The target was a DUF1310 family protein from Listeria booriae: MKYKMDQQKLQDDMVKVVKANEHLVEDDLKQDDKYDRIKSVSIEYNSIMKSPMGGLLFQGYVNDDPSLTFNAGFQKYQDEIETSNVAPKEKLDEFL

The starting design was a 63-residue minibinder: DEEEEEEIERILELLEFDMRQTLKRNGWDEDSEEGKEIREKYYDYFYDYINDEDYSFSDDDFR

Folding the sequences together gives this model.
């Protein structure tokens, strides 16, 4: 069956959207980074999936440290892509 | 195997995160009728997702 090829094409398209809008995630995280501790943001592209409510969901981490993780999402509002939520997980929240 | 189990856990975590945000955004309690409907929607979505039965994905491109 070709479901895996169709899923791969869908995944590639979602990765393109997330890469093009990655700066929105960094901007959101940096709003709470009052000591400038975030030096880089990495998205786990294999984690990208569609939301049942519309939009995209994914995980990432900061400073090349996969233990400093966050959950995030994009949605469309008035034909523009915006972050729906960016939520540091416990360890990253303590780090900031 | 362990890699597949890790992926399933990640999917669960993201869907739980999204479900909680959906409830919060709308002001719905998880035990309300609206909250229970959302929880069922996410459970059904998860079930279909892990079984590779998503027949609607070709029309849902976010781009």
């Amino acid at each position: 069956m070709k479901y895996k090829m169709d899923q791969q094409k869908l995944q590639d398209d979602m990765v393109k959207v997330v890469k093009a809008n990655e700066h929105l995630v960094e901007d959101d995280l940096k709003q709470d980074d009052k000591y400038d501790r975030i030096k880089s943001v990495s998205i786990e592209y294999n984690s990208i999936m569609k939301s049942p409510m519309g939009g995209l969901l994914f995980q990432g981490y900061v400073n090349d440290d996969p233990s400093l993780t966050f959950n995030a999402g994009f949605q469309k509002y008035q034909d523009e892509i915006e972050t729906s939520n960016v939520a540091p997980k416990e360890k990253l929240d303590e780090f900031l | 195997d362990e890699e597949e189990e890790e992926e399933i856990e990640r999917i669960l975590e993201l869907l739980e995160f999204d479900m909680r945000q959906t409830l919060k955004r709308n002001g719905w309690d998880e035990d309300s009728e609206e909250g229970k409907e959302i929880r069922e929607k996410y459970y059904d979505y998860f079930y279909d997702y892990i079984n590779d039965e998503d027949y609607s994905f070709s029309d849902d491109d976010f781009r």

The site centred on the target's strands, where M49, L57 and F58 lay among polar residues such as S51, Q59 and N85. Binder helix 1 ran across these, helix 2 covered the target's P52–M53 loop, and helix 3 and the tail reached the target's N-terminal helix. All structures here were modelled, and every binding outcome is a prediction from those models rather than a measurement.

In silico, F57Y/D59N raised affinity for the target. Binder F57 had rested against target D6, Q7 and L10, whereas the tyrosine found no stable partner, and N59 only grazed target Y3. Binder R25 reached target Q75, but Q21 lost its hydrogen bond to target N85. These contacts did not explain the gain. Both mutations were carried into the running best.

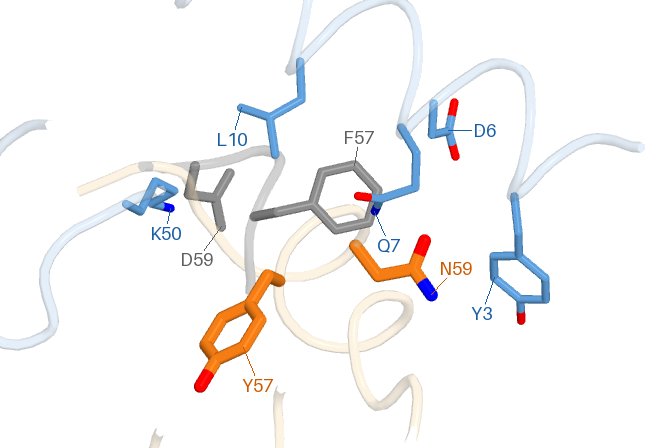
F57Y/D59N near target Y3, D6, Q7 and L10, with old side chains gray, new ones orange and target residues blue. Dashes in these pictures mark polar contacts in a single prediction; the text counts only contacts that most of the models share.

Carrying F17E/D54Y/S58H, the binder was predicted to attach less firmly. In helix 1, F17 had spanned target N71, A72, N85 and A87; glutamate kept only A87. In helix 3, position 54 lost a backbone hydrogen bond to target Q7, and H58 made no lasting contact. Losing the broad ring plausibly hurt, though the whole pose also shifted.

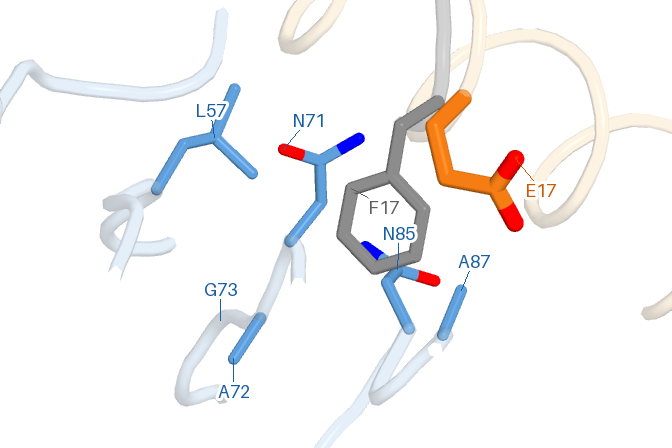
F17E beside target N71, A72, N85 and A87.

For predicted binding, the Q21S/K41Y/R63L variant was an improvement. The terminal arginine had made no consistent contact, but leucine settled against target G55, L56, Q75, K76 and I81, while neighbouring F62 gained a backbone hydrogen bond with target G55. Binder S21 hydrogen-bonded to target N85, and Y41 to the backbone of target P52. Hydrophobic anchoring of the tail was an attractive explanation, but no variant isolated it. All three mutations joined the running best.

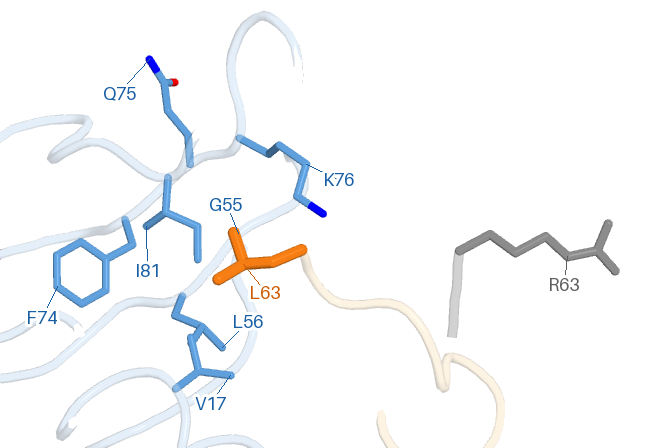
R63L among target G55, L56, Q75, K76 and I81, with the old binder laid onto the new pose.

In the models, E13D/T22V left affinity about the same, and neither mutation was kept. The shorter acid in helix 1 preserved the hydrogen bond to target Q59 and the salt bridge to target K89, suggesting that the carboxylate mattered more than its reach. Valine merely brushed target M53, which threonine had lain against.

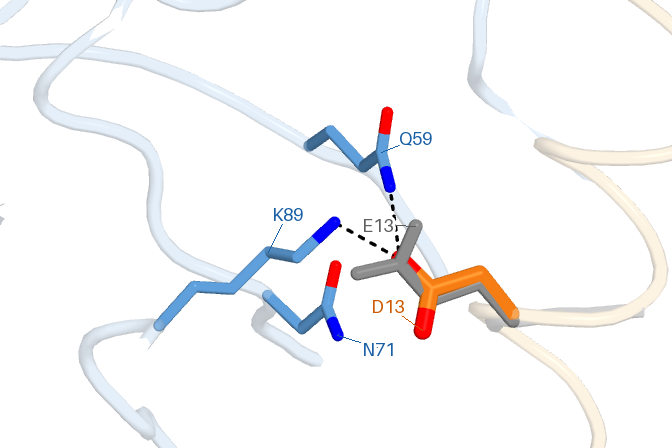
E13D with target Q59, N71 and K89.

With R10E/L14E/F17L, the binder was expected to hold far less firmly. Binder L14 had nestled among target M49, L57, F58, Q59 and N71; glutamate retained just L57 and F58. Along the same helix, L17 reached only target N71, and E10 lost target S47. Burying a charge against hydrophobic residues is costly, which made L14E a likely contributor.

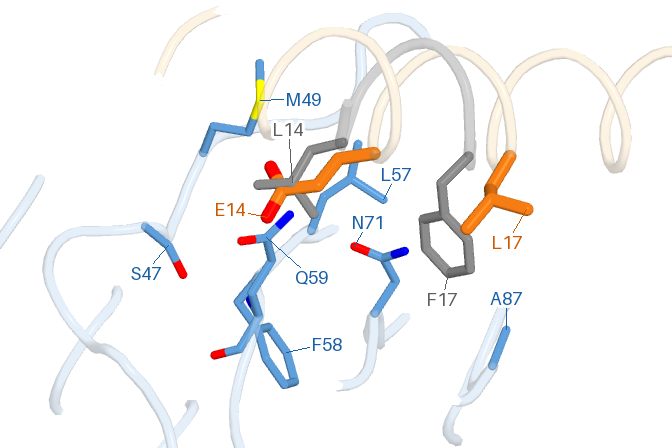
L14E/F17L against target M49, L57, F58, Q59 and N71.

Computed binding of the D54E/S56D variant was essentially unchanged, so the running best stood. In helix 3, neither acid at 54 engaged the target. Position 56 gave up its backbone hydrogen bond to target K50, while binder Y55 moved against that lysine, perhaps compensating.

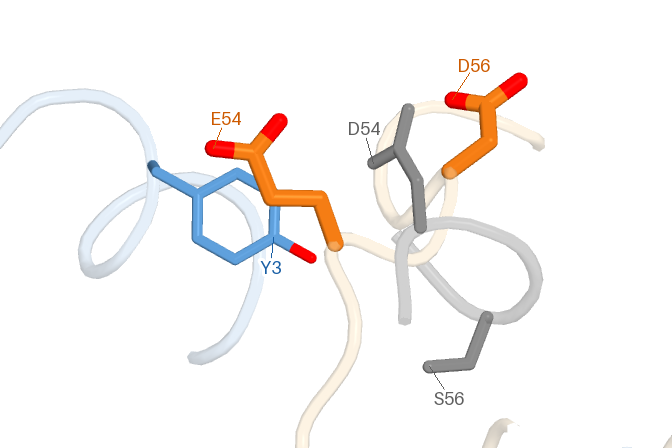
D54E/S56D and target Y3, with the old binder laid onto the new pose.

In silico, L14F/D18E lowered affinity sharply. The binder could not be placed reliably, so there were no new contacts to read. Previously, L14 and D18 had both touched target L57, and D18 had hydrogen-bonded to target S51. Two larger side chains a turn apart may have kept helix 1 from seating.

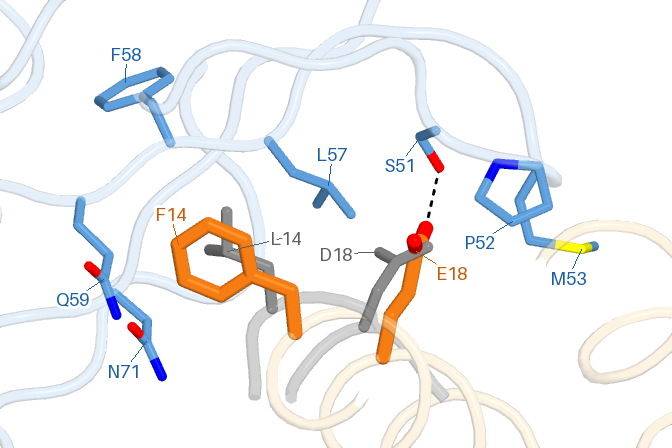
L14F/D18E with target S51, L57, F58 and Q59.

Carrying Y42W/Y45K, the binder was predicted to attach much more weakly. In helix 2, W42 still met target P52 and M53, and K45 still met P52, but Y45's hydrogen bond to the target K50 backbone disappeared, as did binder T22's contact with target M53. Extra bulk or a charge beside this nonpolar loop could have been responsible.

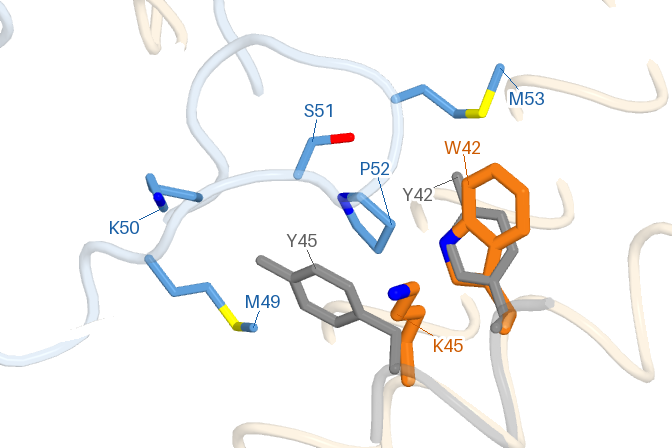
Y42W/Y45K along target M49 to M53.

Binding-wise, the T22W/Y57Q variant was modelled as level with the running best and was not retained. Tryptophan touched target M53 as threonine had, suggesting spare room at this part of helix 1. Glutamine lost Y57's contact with target Q7, and binder E13 lost its hydrogen bond to target Q59, without evident net cost.

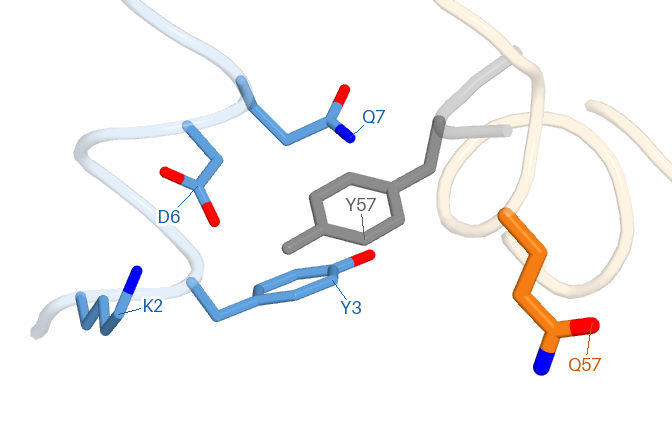
Y57Q near target Y3, D6 and Q7.

By calculation, R25V/I38N greatly reduced affinity. Binder R25 had only skimmed target Q75 and S84, and I38 target M53; neither replacement held a contact. More tellingly, binder Y41 came away from target P52, and T22 from target M53. Valine and asparagine are both relatively poor helix formers and may have disturbed how helices 1 and 2 presented their side chains.

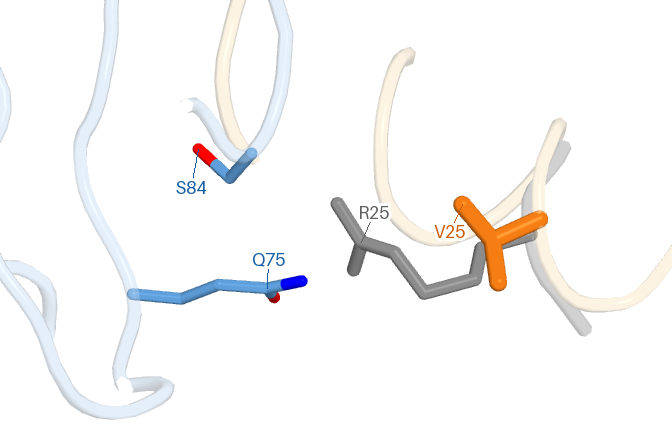
R25V beside target Q75 and S84.

With L14V/Y42Q/F62Y, the binder's predicted grip was far weaker. The smaller V14 retained target L57 and Q59 but lost M49, F58 and N71. Binder Q42 scarcely reached the target loop that tyrosine had covered. In the tail, Y62 kept its backbone hydrogen bond but lost target D13 and V17. Packing thinned in all three places, so blame could not be assigned.

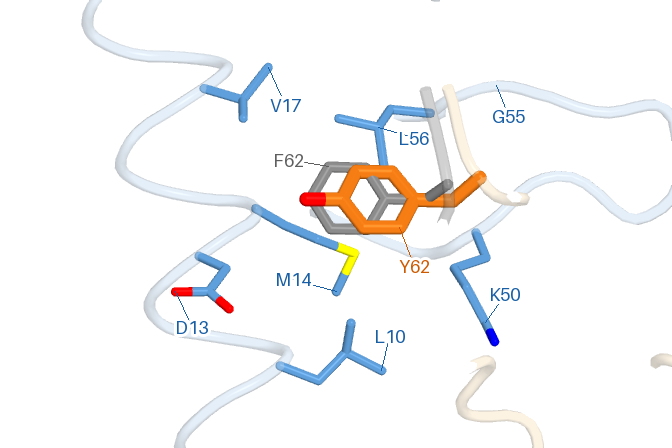
F62Y among target L10, D13, M14, V17 and L56.

Predicted binding of the Y41L/D52L variant was about the same, and it was not carried forward. Leucine at 41 still covered target P52 and M53 without tyrosine's hydrogen bond, and loop residue 52 lost its hydrogen bond to target Y3. Both bonds therefore looked dispensable.

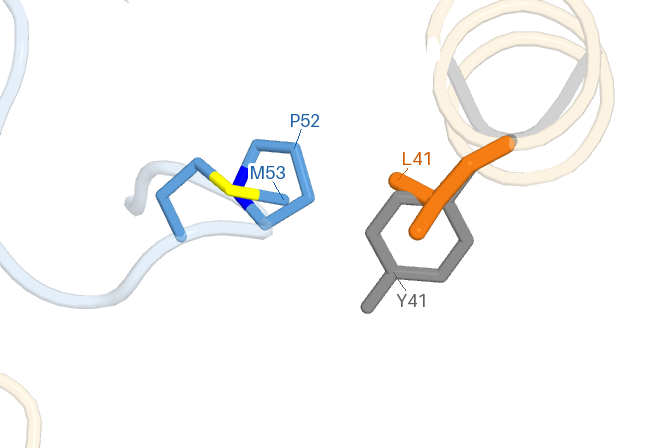
Y41L against target P52 and M53.

In silico, Y45A/S56D did not appreciably alter affinity, leaving the running best in place. Both positions lost hydrogen bonds to target K50, though alanine still touched target P52 and binder Y55 again met K50. A small nonpolar side chain apparently sufficed at 45.

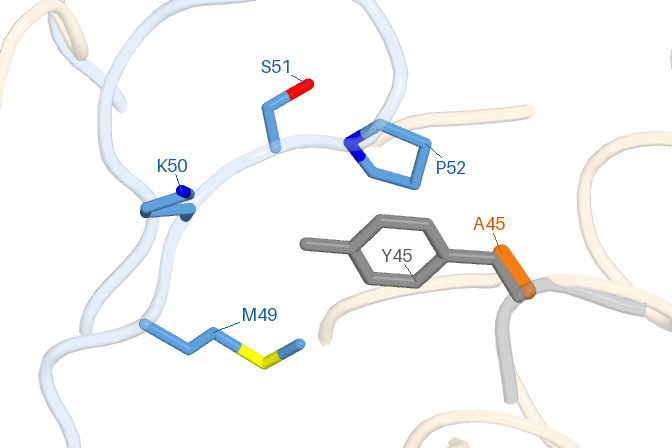
Y45A beside target K50 and P52.

Carrying Y45G/S56E, the binder was expected to attach less firmly. The same bonds to target K50 went, but now neither position maintained any contact. Unlike alanine, glycine offered no methyl group to target P52 and may have loosened helix 2, although a cost from E56 could not be excluded.

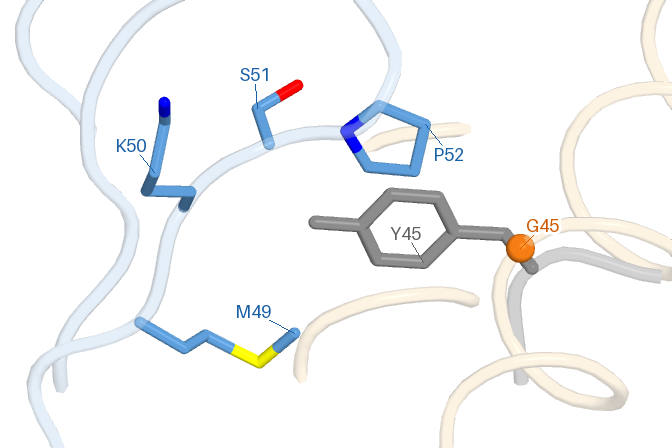
Y45G beside target K50 and P52.

In modelled binding, the Y45W/Y49L variant roughly matched the running best without replacing it. Tryptophan stayed against target P52 without the hydrogen bond to target K50, and L49 only brushed target M49, where tyrosine had made fuller contact. This end of helix 2 seemed tolerant of different nonpolar shapes.

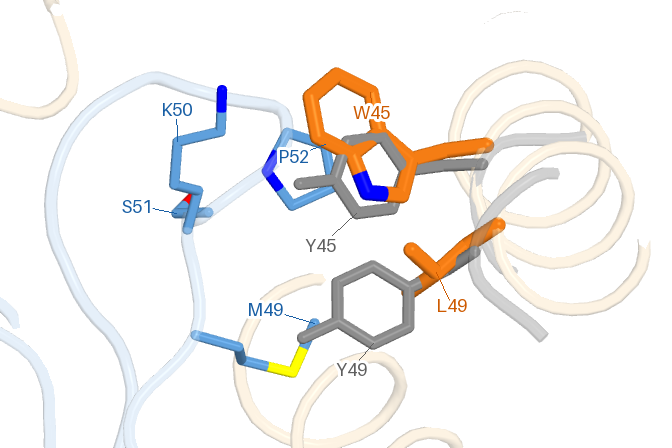
Y45W/Y49L with target M49, K50 and P52.

Computationally, E13D/Y45A made little difference to affinity and was not kept. Aspartate again preserved the polar links to target Q59 and K89, and alanine again touched target P52 while giving up the bond to K50, consistent with the earlier variants carrying each.

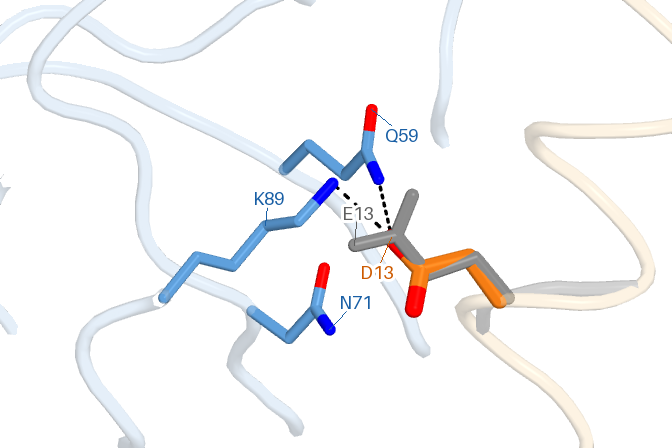
E13D near target Q59, N71 and K89.

With E13D/L14S/D18L, the binder was predicted to hold far less firmly, and no trustworthy arrangement of the complex emerged. Since E13D had been tolerated, suspicion fell on the other two. Serine would remove most of L14's hydrophobic surface, and leucine could not replace D18's hydrogen bond to target S51.

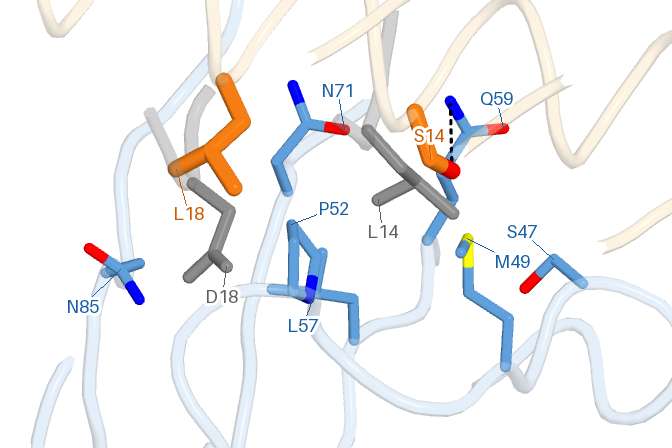
L14S/D18L with target M49, P52, L57 and Q59.

The overall best was Q21S/K41Y/F57Y/D59N/R63L, with a confidently modelled interface and far better predicted binding than the start: DEEEEEEIERILELLEFDMRSTLKRNGWDEDSEEGKEIREYYYDYFYDYINDEDYSYSNDDFL

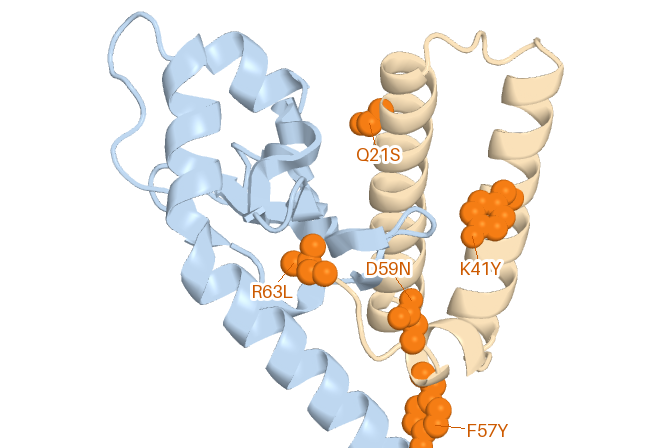
The final complex, with the target pale blue, the binder pale orange and side chains that differ from the start as orange spheres.

Taken together, the predictions favoured a closely fitted helix 1: leucine at 14 against target M49, L57 and F58, phenylalanine at 17, aspartate at 18 facing target S51, serine at 21 facing target N85, and either acid at 13. They favoured covering the target's P52–M53 loop with tyrosine at 42, tyrosine or leucine at 41, and alanine or an aromatic at 45, and anchoring the tail with F62 and L63 around target L56. Binder positions 22, 49, 52 and 57 appeared more forgiving. Although mutations always came in groups, the predictions argued against resizing L14 or making it polar, replacing F17, D18 or Y42, putting glycine or lysine at 45, and disturbing R25 and I38 together, however slight their direct contacts looked.